Substitutions in a minibinder against the nitrite reductase (NAD(P)H) small subunit

Target sequence: MADDVSSRSAQPGLVDAGPAADYRPGVPRLLSINGKEVGVVRWGDRFFAIWNHCPDQGGPLCAGTVRALLAGGLSGAHVHLSLDEARPTIACPWHHYEFDLETGRELRGGGRKAITYPVEVRNGRVYVKSGRAEHE

Starting binder sequence: QYYIEYGKEYPKTKKEREEFKKHLKELIKKIDDKELREELEEELKLASKGAQLFDVLYGIVKYFSKKKEEVDFSGLDRYLNSKNLVEKNQ

Modelled complex:
Amino acid sequence: MADDVSSRSAQPGLVDAGPAADYRPGVPRLLSINGKEVGVVRWGDRFFAIWNHCPDQGGPLCAGTVRALLAGGLSGAHVHLSLDEARPTIACPWHHYEFDLETGRELRGGGRKAITYPVEVRNGRVYVKSGRAEHE
Amino acid sequence: QYYIEYGKEYPKTKKEREEFKKHLKELIKKIDDKELREELEEELKLASKGAQLFDVLYGIVKYFSKKKEEVDFSGLDRYLNSKNLVEKNQ
Repeated sequence: MADDVSSRSAQPGLVDAGPAADYRPGVPRLLSINGKEVGVVRWGDRFFAIWNHCPDQGGPLCAGTVRALLAGGLSGAHVHLSLDEARPTIACPWHHYEFDLETGRELRGGGRKAITYPVEVRNGRVYVKSGRAEHE
Repeated sequence: QYYIEYGKEYPKTKKEREEFKKHLKELIKKIDDKELREELEEELKLASKGAQLFDVLYGIVKYFSKKKEEVDFSGLDRYLNSKNLVEKNQ
């Protein structure tokens, strides 16, 4: 008889999010952590985890668009824009407000913050820490 | 050399959004990729909120960044407020 391998909620503080190779860059995969739906996002060689709840009005943040941060600078009197591939962001699909995937902080001067979780990759597998003792 | 974090606020009023759209239309005309140009024009036509205009801006910036072509975005600067100037060590 095959053993039951589904034991994710039995290990507080660390949740197995599957093989890193299963993640398409910029495409969130959803999992449940202590009753919360959390999106895990691959960006380059890094991984991020964010609660699927937009702080604006509770929309499904992880159904949103993941992309590099729009960054700017000045060269004399001219404004230049570029994409900062080191800083992935996610835009909520309801009102398109943007959040930093690493910190959860709202961009563009907003004061709201989405909940994020630390992520580790070990032996080719992604693990999400449920943060502050699994019940923050 | 300086860089700043842009995007203090999205254009909020109908007038601001229409001015923003005007600048985006001019930038889209400079894109030498017919399929991308048409996609961005349609997205721009359907946009009704300031944040959706930034979606179009992202597409424009992505194109020109890949081409390593410098394009002046100064017509958008009042909608791309800086948070802080960040000095780089020279």

All structures and binding outcomes described here were predicted by computation, and none was measured experimentally.

1. The first candidate introduced Y3E, E5V, Y58L and D72S into the starting design and was predicted to bind worse, with no reliable placement on the target. Binder Tyr58 had lain against target Arg67, Leu70 and Leu83 and hydrogen-bonded to Glu98, while binder Asp72 had hydrogen-bonded to target His78. Losing these interactions plausibly mattered more than changing the peripheral Tyr3 and Glu5.

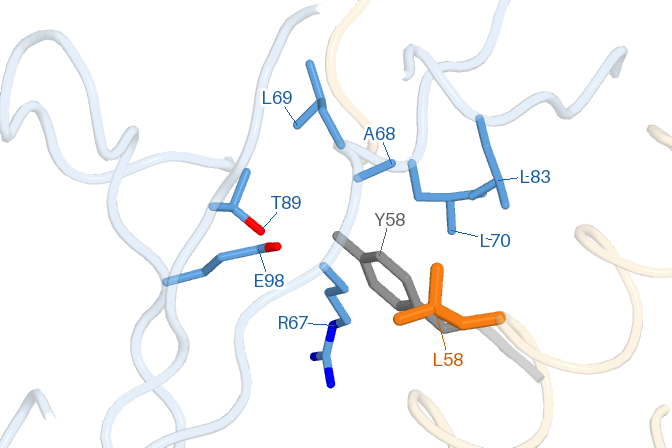
Y58L near target Arg67, Leu70, Leu83 and Glu98, with the old side chain in gray, the new in orange and target residues in blue. Only one of the repeated predictions is pictured each time, with dashes for its possible hydrogen bonds; the description keeps to bonds found in a majority of the models.

2. With Y6K, Q52L, L57Y and F73E, the modelled interface deteriorated sharply, and no dependable pose emerged. Binder Leu57 had touched target Leu70 and Leu81. Binder Phe73 had covered target Val79, His80 and Leu81 and formed a backbone hydrogen bond with Val79. A charged glutamate probably suited this largely nonpolar patch poorly, although its effect was not isolated.

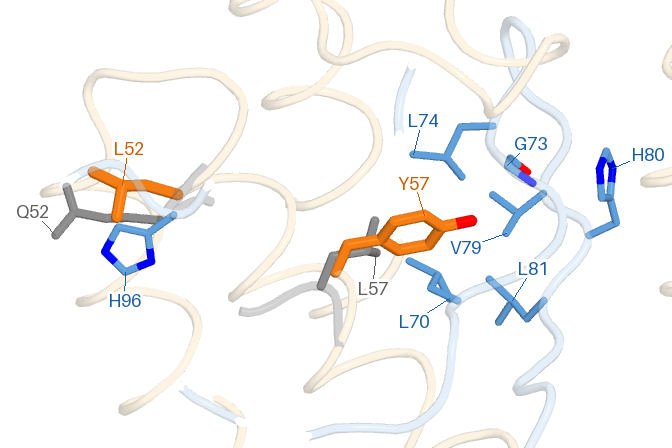
L57Y and Q52L, with target residues including Leu70, Val79, Leu81 and His96.

3. K8Q had an essentially neutral predicted effect and was not retained. Binder Lys8, in a loop, had grazed target Arg108, whereas Gln8 made a backbone hydrogen bond with Gly109. Binder Ser74 meanwhile lost its bond to the backbone of target Val79, which may have offset the gain.

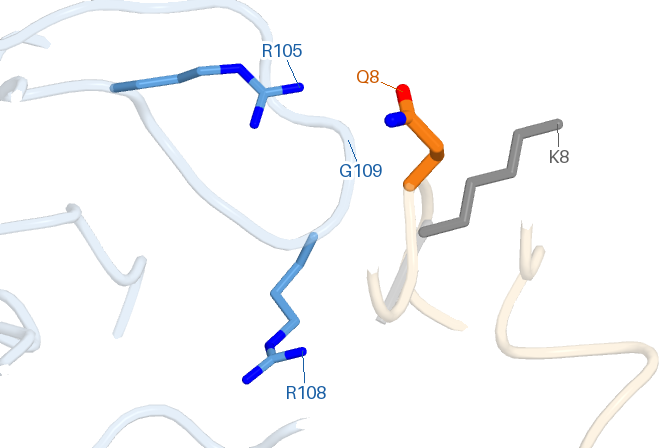
K8Q beside target Arg105, Arg108 and Gly109.

4. D77Y improved the modelled interface, and this candidate became the incumbent. Both side chains, in binder helix 4, rested on target Val79, but an aromatic ring probably made a better neighbour for valine than a carboxylate, which is costly to shield from water. The pose shifted, and binder Tyr10 left target Arg108.

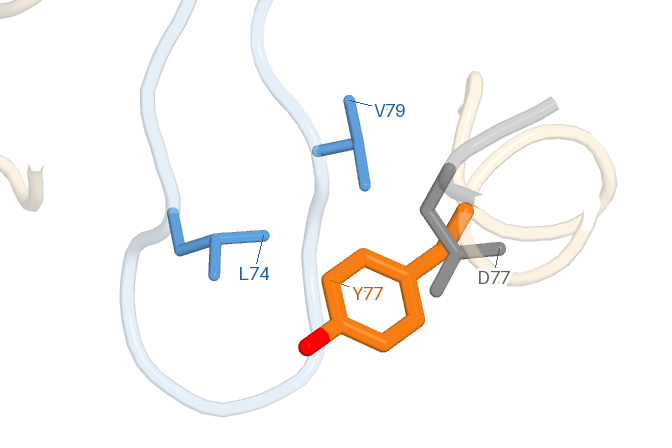
D77Y beside target Leu74 and Val79.

5. The predicted effect of Q1Y, F54K and F73L was negative. Binder Phe73 had contacted target Val79 and Leu81, but the smaller leucine reached only Leu81. In the altered pose, binder Lys54 formed a salt bridge with target Glu98, Tyr1 brushed target Ala71 and Gly72, and Tyr2 met target Leu74. These additions apparently did not compensate for the removal of the phenylalanines.

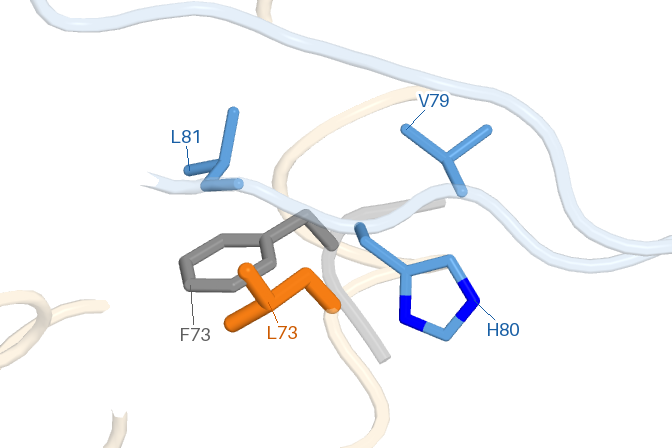
F73L beside target Val79, His80 and Leu81.

6. A candidate carrying F54L alone was predicted to bind worse. Binder Phe54, in helix 3, had only skimmed target Arg67 and Arg108, and leucine made no consistent contact. As the binder moved, its Tyr58 gained target Leu70 but lost the hydrogen bond it had made to the Ala68 backbone in the incumbent. The ring at position 54 may therefore have helped to seat the helix.

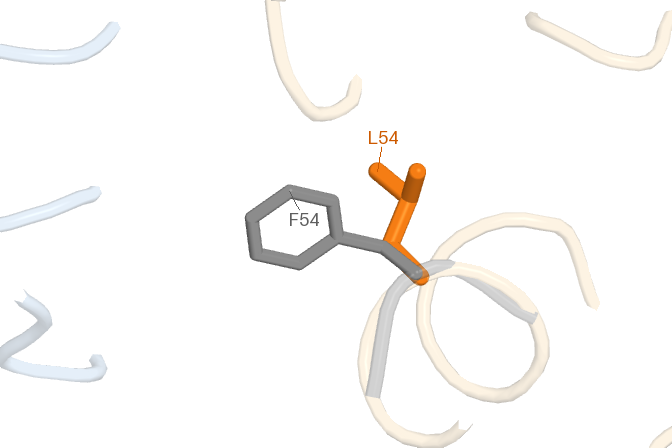
F54L, with the old binder laid onto the new pose and no target residue near enough to draw.

7. Y3L left the modelled interface about as good as before and was set aside. Binder Tyr3 had rested on target Leu69, whereas leucine lightly touched Gly72 and Arg108. With the change in pose, binder Tyr58 again traded its bond to target Ala68 for contact with Leu70, and binder Asp72 gained a bond to the target Val79 backbone. Loss of the Ala68 bond was thus not always costly.

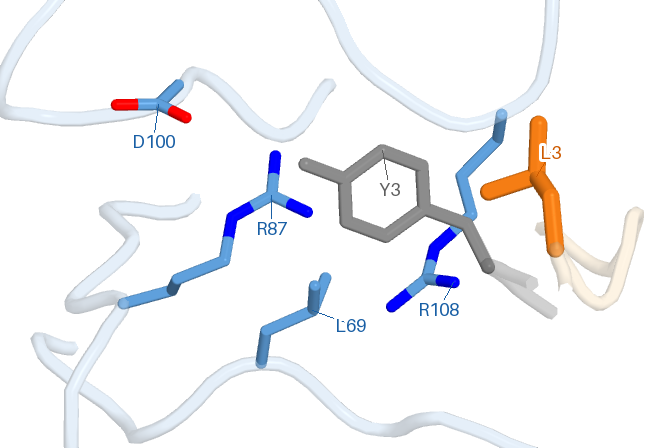
Y3L among target Leu69, Arg87, Asp100 and Arg108.

8. Under Y58M, the modelled interface deteriorated severely, and the binder could not be placed with confidence. Its Tyr58, in helix 3, had lain against target Arg67 and Leu83 while hydrogen-bonding to the Ala68 backbone. Methionine is hydrophobic but has neither a flat, rigid ring nor a hydroxyl, so nonpolar character alone appeared insufficient here.

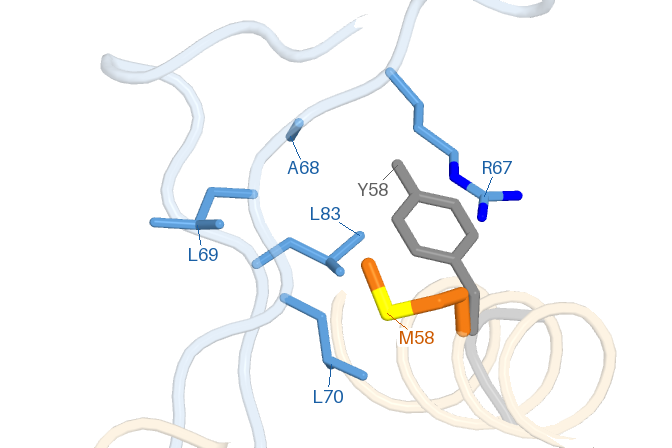
Y58M near target Arg67, Ala68, Leu70 and Leu83, with the variant laid onto the earlier design's pose.

9. L85V was predicted to bind about as well as the incumbent and was not adopted. The pose moved, but neither side chain at this binder loop position engaged the target consistently, which probably explained the indifference.

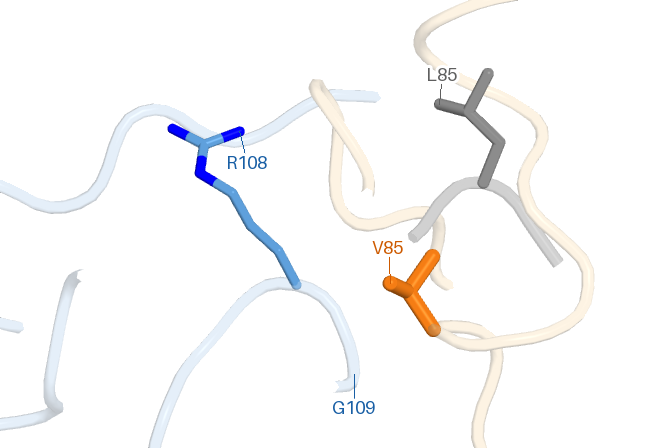
L85V near target Arg108 and Gly109, with the old binder laid onto the new pose.

10. Together, I4R, E5H and Y77R had a positive predicted effect, and all were carried forward. Binder Arg77 kept the contact with target Val79 and also reached Leu74, presumably through the long nonpolar stem of its side chain. Binder residue 4 went from lying on target Gly72 and Leu81 to grazing Tyr97, and residue 5 moved from target Arg108 to His95. In the new pose, binder Leu85 formed a backbone hydrogen bond with target Gly72. No single substitution could be credited.

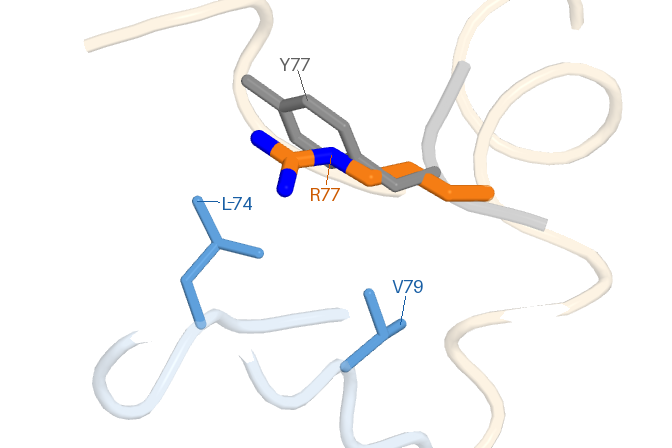
Y77R beside target Leu74 and Val79.

11. The combination of R4K, D55L and D72L was predicted to bind far worse and yielded no trustworthy pose. Binder Asp55 had formed a salt bridge with target Arg67, and binder Asp72 had hydrogen-bonded to target His78 and the Val79 backbone. Leucine side chains can supply neither charge nor hydrogen bonds, a likelier cause than the conservative change at the peripheral Arg4.

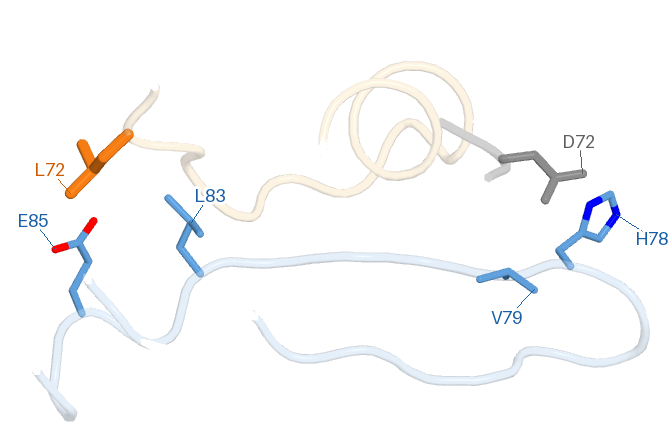
D72L near target His78, Val79, Leu83 and Glu85, with the variant laid onto the earlier design's pose.

12. Y58F, S65P, L80F and L85V together had a strongly negative predicted effect. Binder Phe58 stayed on target Arg67 and Leu83 and added Leu70, but lacked a hydroxyl to bond with Ala68. Binder Val85 lost the contact with target Leu70 and the bond to Gly72 that Leu85 had made, so a previously harmless substitution may now have been costly. Pro65 lost the light target contacts of serine and could have disturbed helix 3. In the shifted pose, new contacts by binder Phe80, His5 and Tyr6 did not rescue the candidate.

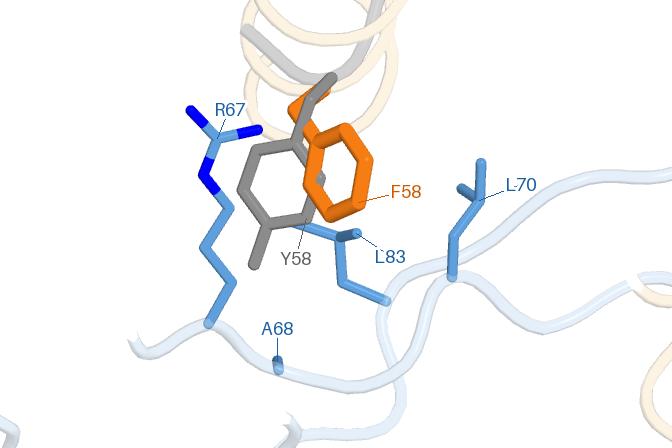
Y58F among target Arg67, Ala68, Leu70 and Leu83.

13. A51P made no appreciable difference to predicted binding, and the incumbent was kept. Alanine and proline, in binder helix 3, both sat against target His96 despite a change in pose, suggesting that either compact side chain sufficed.

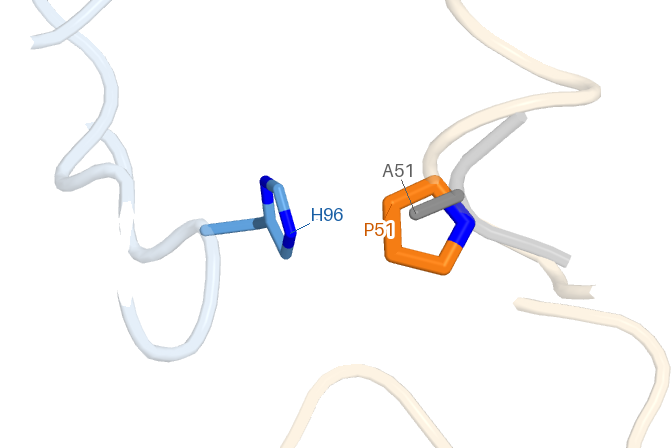
A51P beside target His96.

14. The modelled interface deteriorated markedly with Y58V, E70Q and R77T, leaving no credible pose. Binder Glu70 had touched target His80, and binder Arg77 had spanned target Leu74 and Val79. Given the result with methionine, replacing Tyr58 with a short, branched valine was the likeliest cause, though the other substitutions may have contributed.

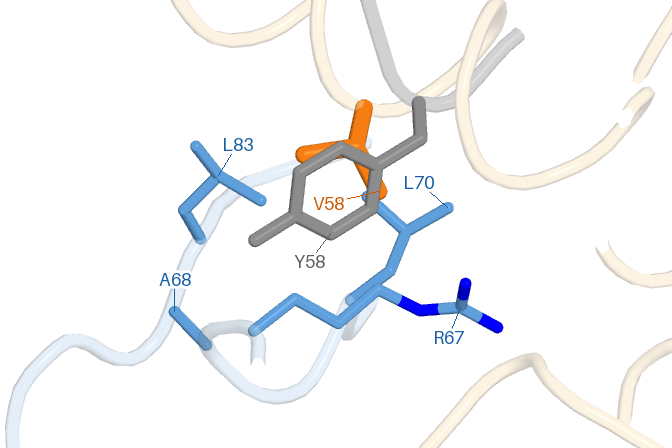
Y58V near target Arg67, Ala68, Leu70 and Leu83.

15. For E70K, the predicted effect was negligible, and the substitution was dropped. Lysine in this binder loop gave up the contact that glutamate had made with target His80. Tolerance of a charge reversal implied that this contact contributed little.

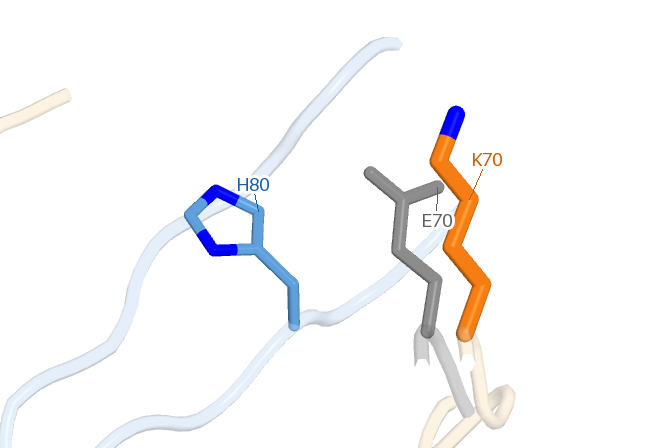
E70K near target His80.

16. A candidate with D72N, R77K, L80F and N84L was predicted to bind worse. Binder Asn72 still touched target His78 but lost the hydrogen bonds of aspartate, and Lys77 kept target Val79 but not Leu74. Binder Phe80 contacted target Leu81, as leucine had. Binder Leu84 could not reproduce the side-chain bond from Asn84 to the target Arg108 backbone, and as the pose changed, binder Leu85 lost its bond to target Gly72. The combined loss of hydrogen bonds offered a plausible explanation.

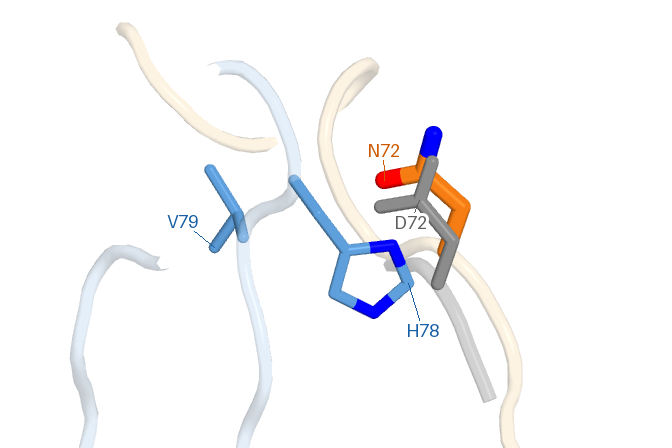
D72N beside target His78 and Val79.

17. With H5E, Y10P, A51P and N81T, the modelled interface improved, and the candidate replaced the incumbent. Restoring binder Glu5 loosened the contact with target His95, Pro51 remained on target His96, and binder positions 10 and 81 had no lasting target contact before or after. These local contacts did not explain the gain. A shift in pose, however, brought binder Phe54 against target Arg67 and Leu70, so the benefit may have been indirect.

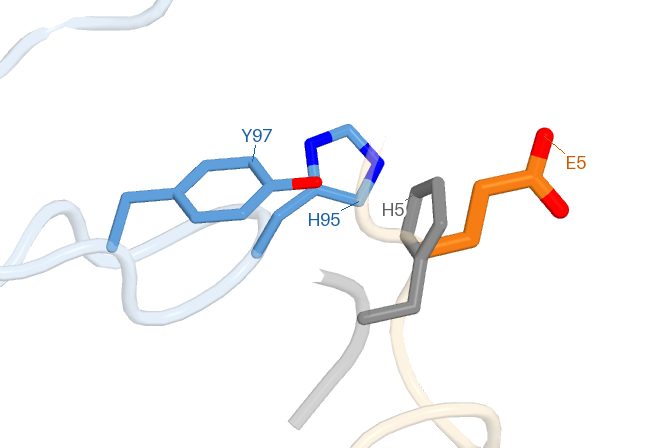
H5E near target His95 and Tyr97.

18. P51A, Y58W, L85I and K88L produced a candidate predicted to bind much worse. Binder Trp58 preserved the contacts of tyrosine, including the bond to target Ala68, and Ala51 stayed on target His96. Binder Ile85 touched target Gly72 but lost the backbone bond to it, along with the contacts with Leu70 and Arg108. Position 88 remained peripheral. In the displaced pose, binder Leu57 gained target Leu70, but Phe54 left Arg67 and Leu70, and Asp72 lost its bond to target His78. The bulkier ring or the branched isoleucine could have unsettled the fit.

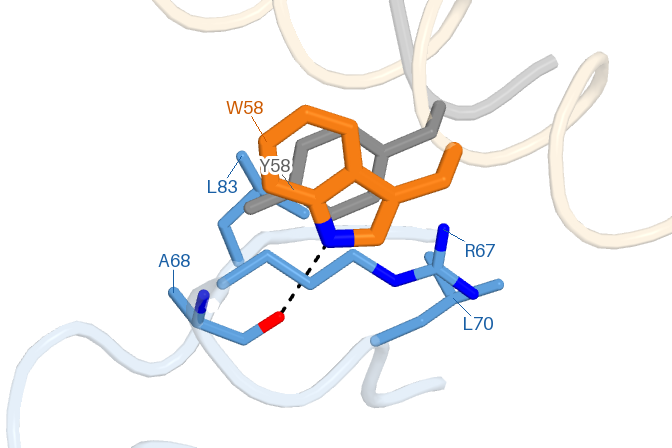
Y58W among target Arg67, Ala68, Leu70 and Leu83.

19. The predicted effect of Y3W, K62R and L85A was strongly negative. Binder position 3 remained marginal, and Arg62 lay on target Leu83 just as lysine had. Binder Ala85, however, lost all the steady contacts of leucine. The pose shifted, binder Asn84 detached from target Arg108, and binder Phe54 left target Arg67. Shortening Leu85 probably released this loop, although it was not tested alone.

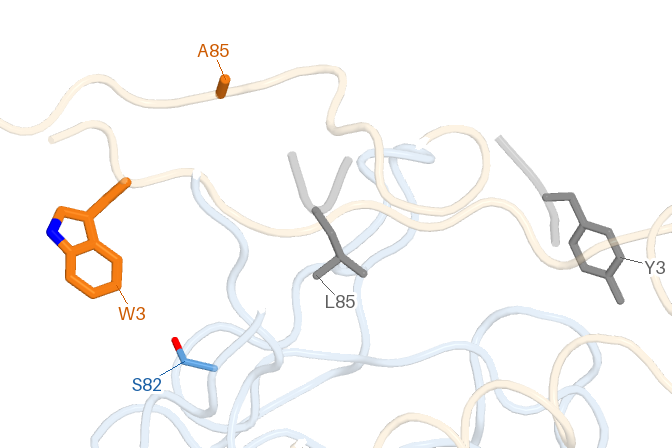
Y3W and L85A, with target Ser82 drawn and the old binder laid onto the new pose.

Candidate 17 was the best overall. It differed from the start by I4R, Y10P, A51P, D77R and N81T and was predicted to bind far better, with a confidently modelled interface.

Final binder sequence: QYYREYGKEPPKTKKEREEFKKHLKELIKKIDDKELREELEEELKLASKGPQLFDVLYGIVKYFSKKKEEVDFSGLRRYLTSKNLVEKNQ

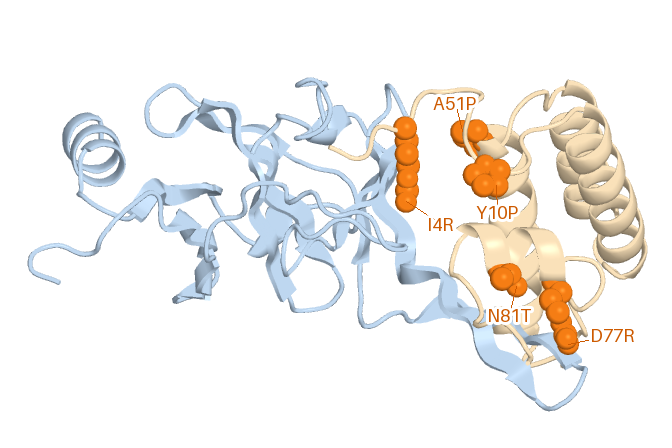
The final complex, with the target in pale blue, the binder in pale orange and side chains that differ from the start as orange spheres.

The predictions favored a binder whose helix 3 covered target Arg67, Leu70, Leu81 and Leu83. Single substitutions supported tyrosine over methionine at binder position 58 and phenylalanine over leucine at 54. Around them, the best model had nonpolar Leu57 and Val61 on the target leucines, the stem of Lys62 on target Leu83, acidic Asp55 paired with target Arg67, and a compact residue 51 against target His96.

Along the target segment from Ala77 to Leu81, the favored binder offered hydrogen bonds from Asp72 and Ser74, an aromatic Phe73, and tyrosine or arginine rather than aspartate at position 77 beside target Val79. Further on, binder Leu80 touched target Leu81, polar Asn84 bonded to the target Arg108 backbone, Leu85 lay against target Leu70 and Arg108, and Val86 met target Gly72 and Leu74.

The predictions argued most clearly against removing the rings at binder positions 58 and 54. They also disfavored replacing Asp55, Asp72, Phe73, Asn84 or, once it had engaged the target, Leu85, though that evidence came only from combined substitutions. Single changes at binder positions 3, 8, 51 and 70 were tolerated, and new peripheral contacts did not make up for losses at the core.